User: A tyrosine sits among glutamates on a helical face of my target, the co-chaperone DjlA N-terminal domain-containing protein from Clostridium bornimense.

Target: MFLKELNKDEAIAFTNLMSEFVLADEEVGKGEEALMERLYNEIGFPEEELVAVSFEDAINTIKSSSDRIKNIVYFELIKIGLADGEYNLDEVEFLQALGDNLEIARSKRIAFSNYYYKYSDVNVEESEEARKEVEDIINN

Starting minibinder: IPQYKRVGSPENVRLYEEILRKIANAKSVEEFDAIKEEILRAARENKKDSYFRAYLGKALVRSFRAFREFLAQ

Co-folded model of the target and the binder:
């Protein structure tokens, strides 16, 4: 459960990045709908405290955060992009720009994407291996 | 809501408030689908206003939550 590690300013930033990611595509699937709600609940701040900020302000907040927080933000947004089983073109472009802004190494971006494909049919909460693997990617 | 009134255009404030009222009053799958499409259209028409798009994103999540509550009835 990584989104609980966000402080309030980081949580505000994340929800605004999530909104831009979802709004960049003209289609919102059932998987994306359910996941957005679950991620809002996981963050743990009241909805009224998760105020609107501009995309630039959201990016700048995360850019000043730790490498761990940057990795968590990137990782959790990938989850939304894969909610329907694969990325579309707009989502790929958004995630590439995000990774560049947050200075996430391309090898790490690939590792996060491969993680979701590797564990697509596994309950990751019940898998010690899956949990350890993602922690290793986030921390290294 | 209050922060939006200080920095947003009056037209976008009215649009956002209208969307919220539609969400609160929606009583069918068709109405929830129309609200989702209205939010997405507003986002496309306001690509350079990331602050307004942030409010549209919040409206989208609120719409999904309201739809789930509707289906649970």
């Amino acid at each position: 459960m990584f989104l609980k590690e966000l402080n309030k300013d980081e949580a505000i930033a994340f929800t605004n990045l999530m909104s831009e990611f979802v709004l960049a595509d003209e289609e919102v699937g059932k998987g994306e709908e359910a996941l957005m709600e679950r991620l809002y609940n996981e963050i743990g701040f009241p909805e009224e405290e998760l105020v609107a900020v501009s995309f630039e302000d959201a990016i700048n907040t995360i850019k000043s955060s730790s490498d761990r927080i940057k990795n968590i933000v990137y990782f959790e947004l990938i989850k939304i992009g894969l909610a329907d089983g694969e990325y579309n073109l707009d989502e790929v472009e958004f995630l590439q720009a995000l990774g560049d802004n947050l200075e996430i190494a391309r090898s790490k971006r690939i590792a996060f994407s491969n993680y979701y494909y590797k564990y697509s049919d596994v309950n990751v909460e019940e898998s010690e291996e899956a949990r350890k693997e993602v922690e290793d990617i986030i921390n290294n | 809501i209050p922060q939006y009134k200080r920095v947003g255009s009056p037209e976008n404030v009215r649009l956002y408030e209208e969307i919220l009222r539609k969400i609160a009053n929606a009583k069918s799958v068709e109405e929830f689908d129309a609200i989702k499409e209205e939010i997405l259209r507003a986002a496309r028409e306001n690509k350079k206003d990331s602050y307004f798009r942030a409010y549209l994103g919040k409206a989208l999540v609120r719409s999904f939550r309201a739809f789930r509550e509707f289906l649970a009835q």

How do they meet?

Model: Mostly through the binder's fourth helix, which lies against that tyrosine, target Y40, with help from the third. Basic binder residues pair with the target's glutamates. All structures and binding changes here are computed, not measured.

User: Is binding diminished in the R62->A mutant?

Model: No, it is predicted to be undiminished. Alanine gives up the fourth helix's salt bridge from R62 to target E47, so that pair seems dispensable here. The starting design remains the current lead.

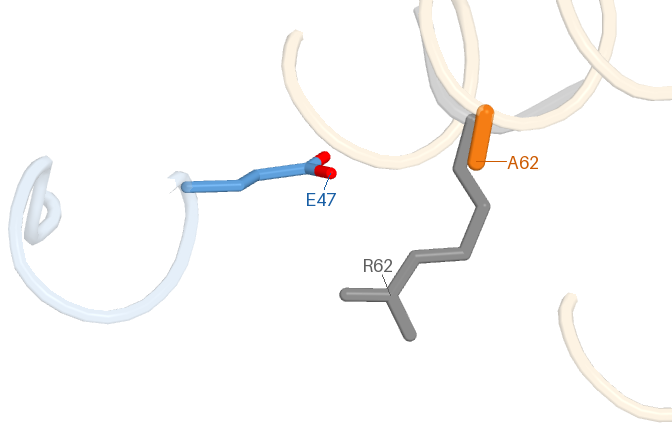
R62->A beside target E47, with the old side chain gray, the new one orange and target residues blue. Throughout, dashed lines are the polar contacts of just the one model drawn; the text follows the consensus of the predictions, so the two can differ.

User: What's F64->K likely to do to binding?

Model: Likely diminish it. F64, on the fourth helix, rests against target V28, E33 and M36. Lysine may suit those partly nonpolar surroundings poorly, but the mutant's placement is too uncertain to tell.

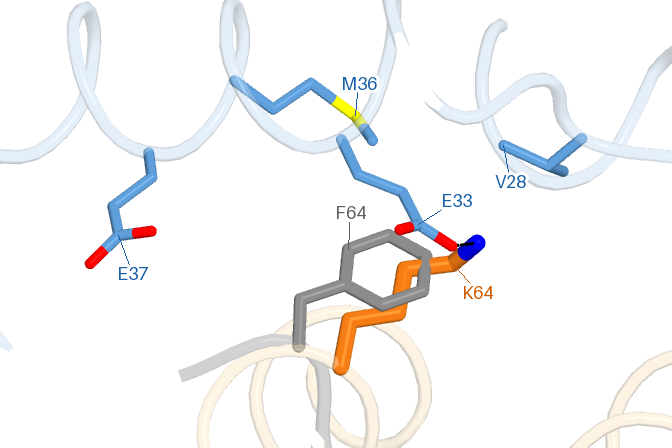
F64->K with target V28, E33, M36 and E37.

User: If R53->Y were made, would binding suffer?

Model: Yes, severely, according to the prediction. R53, early in the fourth helix, lies against target L23 and forms a salt bridge with E20. Tyrosine removes the charge and adds a rigid ring, though no reliable bound arrangement emerges to show which matters.

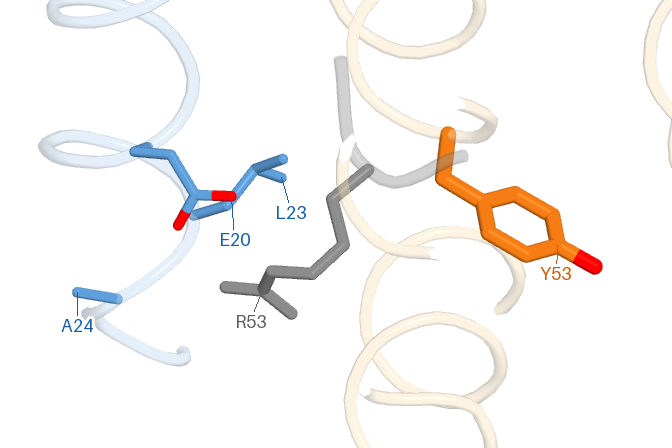
R53->Y overlaid on the earlier design's pose, with target E20, L23 and A24.

User: Can the R53->N mutant out-bind the current lead?

Model: No, it is predicted to fall short. Asparagine only grazes target S19, E20 and L23, and binder S50 loses hold of target F55. Both replacements suggest that arginine's reach and charge matter here.

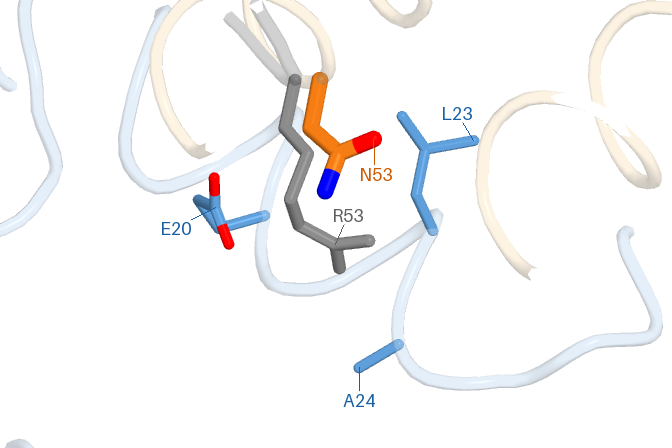
R53->N with target E20, L23 and A24.

User: Is binding lower or higher after L40->W?

Model: Neither; it is modelled as essentially the same. On the third helix, leucine touches target V28. Tryptophan also reaches L23 and E26 and hydrogen-bonds to the V22 backbone, but binder K36 loses its bond to the V28 backbone. Gains and losses may cancel, and leucine stays.

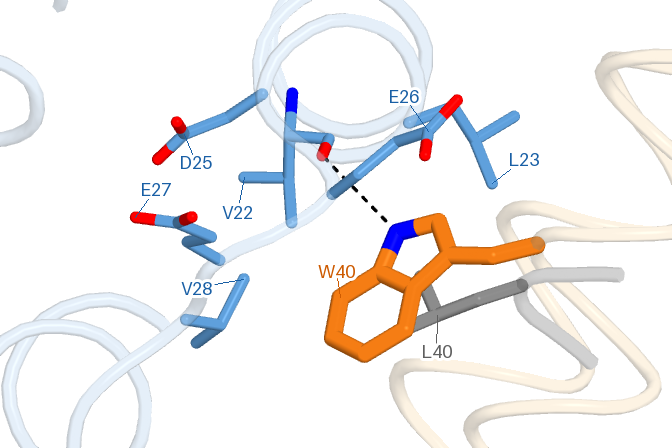
L40->W with target V22, L23, E26 and V28.

User: Could you estimate whether G57->V strengthens, weakens or preserves binding?

Model: Strengthens it greatly, by this estimate. Glycine, midway along the fourth helix, hardly reaches target S19 and L23. Valine nestles against both, plus V22 and M36. It probably fills a largely hydrophobic hollow, outweighing binder S50's lost contact with target F55. This mutant becomes the current lead.

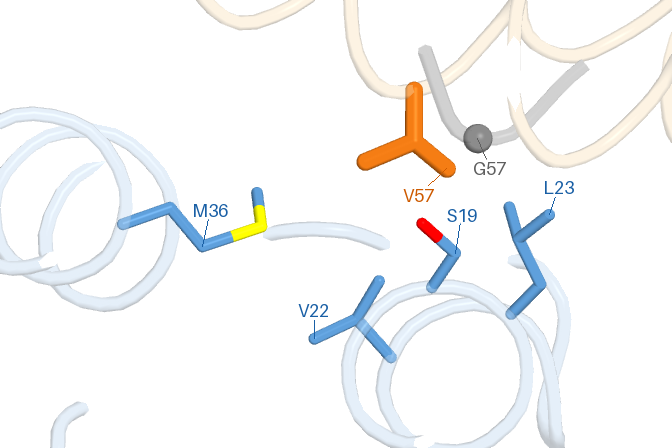
G57->V with target S19, V22, L23 and M36.

User: Is binding diminished with K47->R and F64->Q together?

Model: No, it is predicted to be enhanced. In the loop before the fourth helix, lysine only brushes target E26, whereas arginine leans on it and forms a salt bridge. Glutamine keeps phenylalanine's current contacts with target E33 and A34 and adds E37. Binder R53 trades its salt bridge with target E20 for a hydrogen bond to the L23 backbone. Neither mutation can be credited alone; both join the current lead.

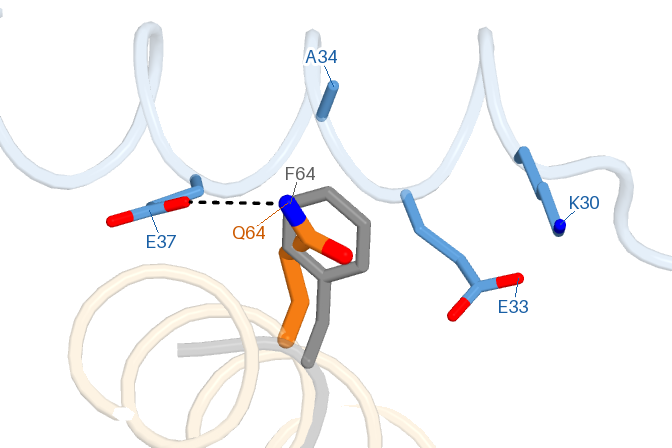
F64->Q with target K30, E33, A34 and E37.

User: What are Y51->R and R62->G together likely to do?

Model: Likely diminish binding sharply. Near the fourth helix's start, arginine keeps tyrosine's contacts with target A52 and V53 and adds S54, while glycine drops the salt bridge to target E47. Alanine was tolerated at 62 earlier, so the cost may lie in losing the aromatic ring or in glycine loosening the helix.

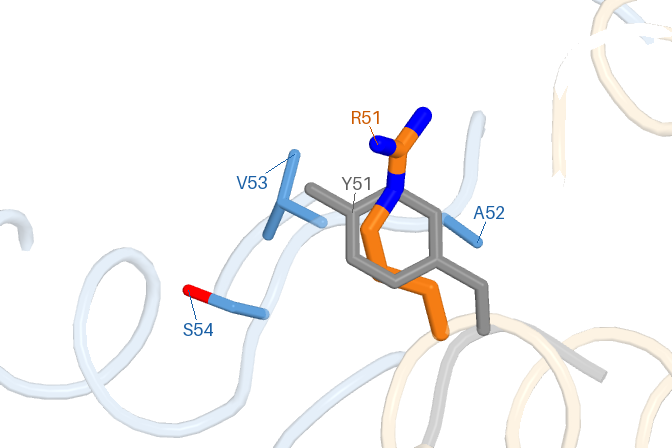
Y51->R with target A52, V53 and S54.

User: If A54->H were made, would binding suffer?

Model: No, predicted binding would actually improve. Alanine, on the fourth helix, scarcely meets target N16, S19 and A52. Histidine fits against all three and T15, and hydrogen-bonds to S19 and the L50 backbone. Its polar ring seems to both fill the space and satisfy nearby polar groups. The current lead now includes H54.

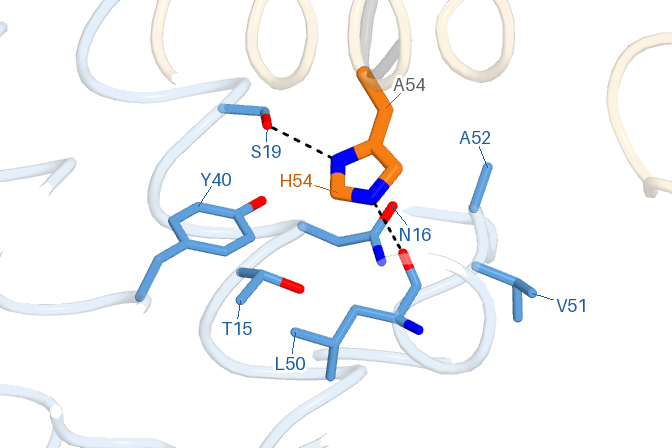
A54->H with target T15, N16, S19, L50 and A52.

User: Can the K58->M mutant out-bind the current lead?

Model: No, the prediction is a tie. Methionine still lies against target E47 but cannot make lysine's hydrogen bonds to the E47 and L50 backbones. Those bonds may barely repay the cost of taking a charge out of water. Lysine stays.

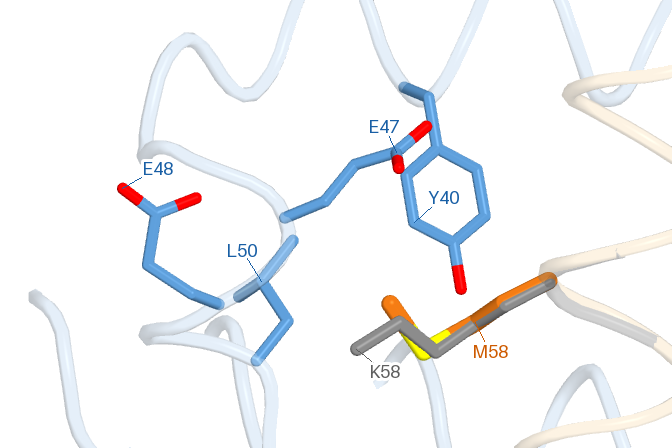
K58->M with target Y40, E47, E48 and L50.

User: Is binding lower or higher after R68->I?

Model: Neither; computed binding is about the same. Late in the fourth helix, isoleucine still touches target E37 but loses arginine's salt bridge, which apparently adds little. The current lead is unchanged.

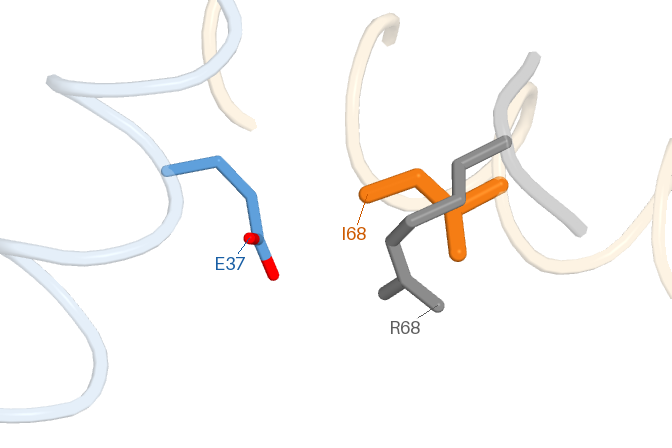
R68->I beside target E37.

User: By your best estimate, does D33->E strengthen, weaken or preserve binding?

Model: Preserves it, by this estimate. Neither acid at this third-helix position holds a lasting contact with the target. Binder H54 gains a hydrogen bond to the target's V51 backbone, without evident benefit, and aspartate stays.

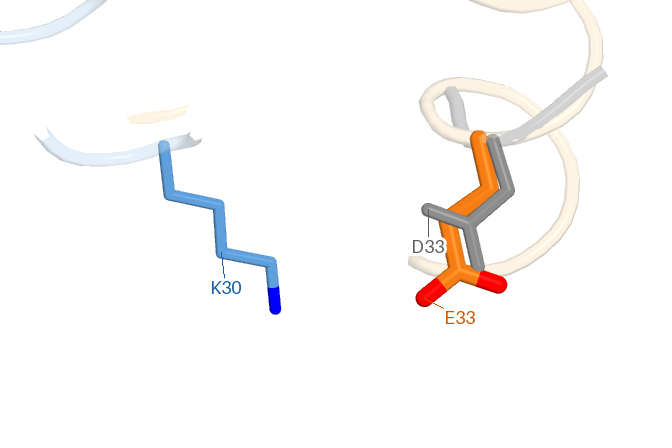
Binder D33->E near target K30.

User: Is binding diminished with L60->M and V61->T together?

Model: Yes, diminished in the prediction. Methionine keeps leucine's contact with target V28 and adds E33. Next along the fourth helix, threonine keeps valine's contacts with target E37 and Y40 but loses M36. A hydroxyl may suit that greasy spot poorly, though the mutations' effects cannot be separated.

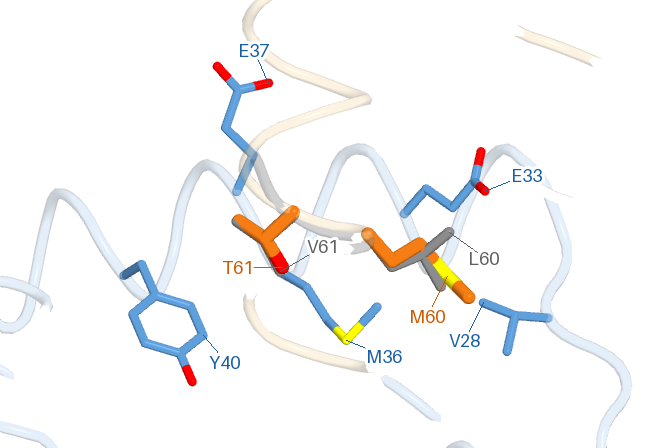
L60->M and V61->T with target V28, E33, M36, E37 and Y40.

User: What's A43->Y likely to do to binding?

Model: Likely diminish it. Both residues touch target L23 from the third helix, but with tyrosine, binder R47, R53 and V57 lose contacts with target E26, L23 and V22, respectively. The ring probably crowds a snug junction.

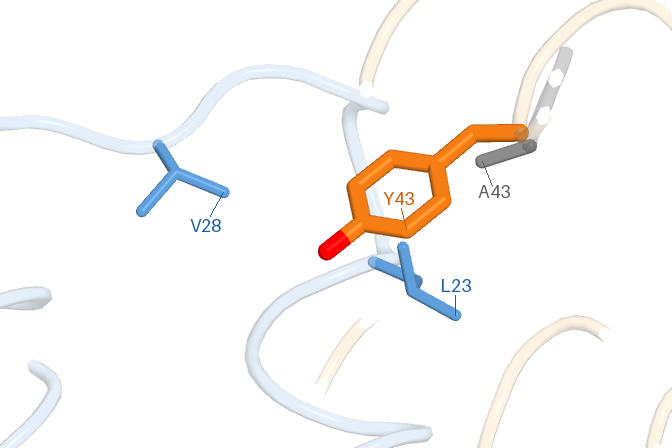
A43->Y with target L23 and V28.

User: If H54->N and R62->Y were made, would binding suffer?

Model: Yes, it is expected to suffer badly. Asparagine hydrogen-bonds to target N16 and touches A52, but gives up histidine's contacts with T15, S19 and L50. Tyrosine rests on target E47 without a salt bridge. Alanine's earlier result at 62 makes the lost histidine a plausible cause, but tyrosine could contribute too.

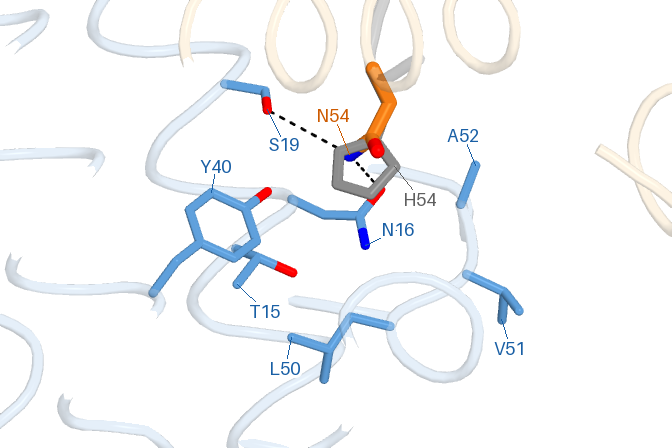
H54->N with target T15, N16, S19, L50 and A52.

User: Can the Q64->G mutant out-bind the current lead?

Model: No, it falls short in the prediction. Glutamine covers target E33, A34 and E37, while glycine barely reaches E33 and may weaken the helix. Binder R47 also sits less snugly against target E26.

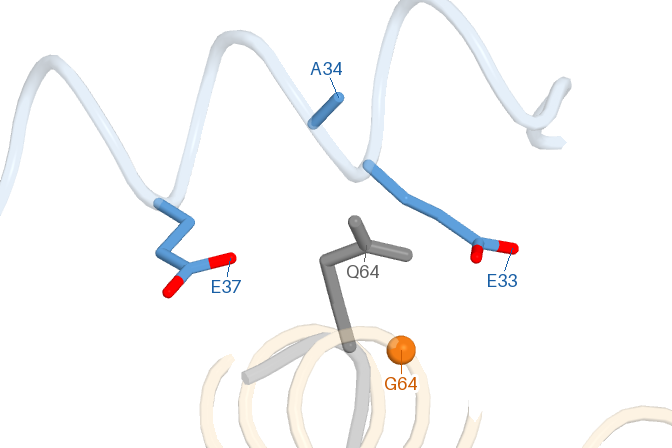
Q64->G with target E33, A34 and E37.

User: Is binding lower or higher after H54->L?

Model: Lower, as modelled. Leucine touches target N16 and A52 but loses T15, S19 and both hydrogen bonds, and binder Y55 slips off target A52. With alanine and asparagine, this suggests the spot needs size and well-placed polar atoms together.

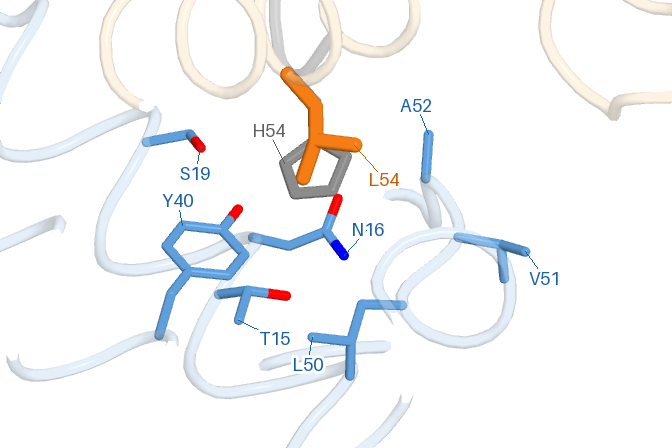
H54->L with target T15, N16, S19, L50 and A52.

User: Which design comes out best?

Model: The one carrying K47->R, A54->H, G57->V and F64->Q. Its interface is confidently modelled, and its predicted binding is far better than the starting design's.

Final sequence: IPQYKRVGSPENVRLYEEILRKIANAKSVEEFDAIKEEILRAARENRKDSYFRHYLVKALVRSQRAFREFLAQ

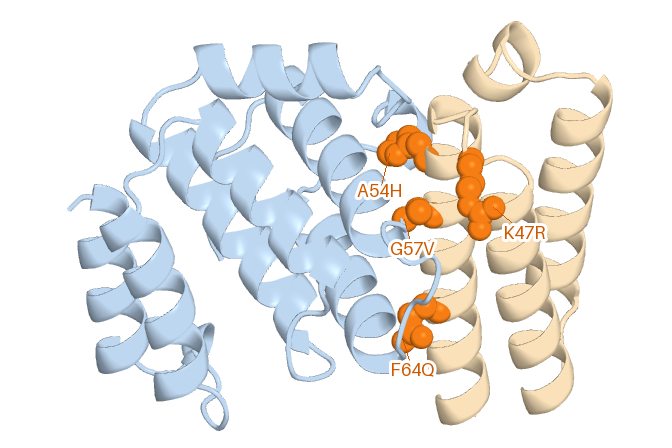
The final complex, with the target pale blue, the binder pale orange and the side chains that differ from the start as orange spheres.

User: What does this target want from a binder?

Model: The predictions favor a compact hydrophobic residue, valine, at binder position 57 against target V22, L23 and M36, and histidine at 54, bonding to target S19 and the L50 backbone. They favor arginine at 53 beside target L23 and E26, and a small residue at 43. Arginine at 47 with glutamine at 64 helps as a pair. Binder Y51, L60 and V61 look worth keeping, though they change only in double mutants.

The charges at binder 58, 62 and 68 each appear dispensable, and extra bulk at 40 gains nothing. The predictions disfavor tyrosine at 43, tyrosine or asparagine at 53, leucine at 54, and lysine or glycine at 64.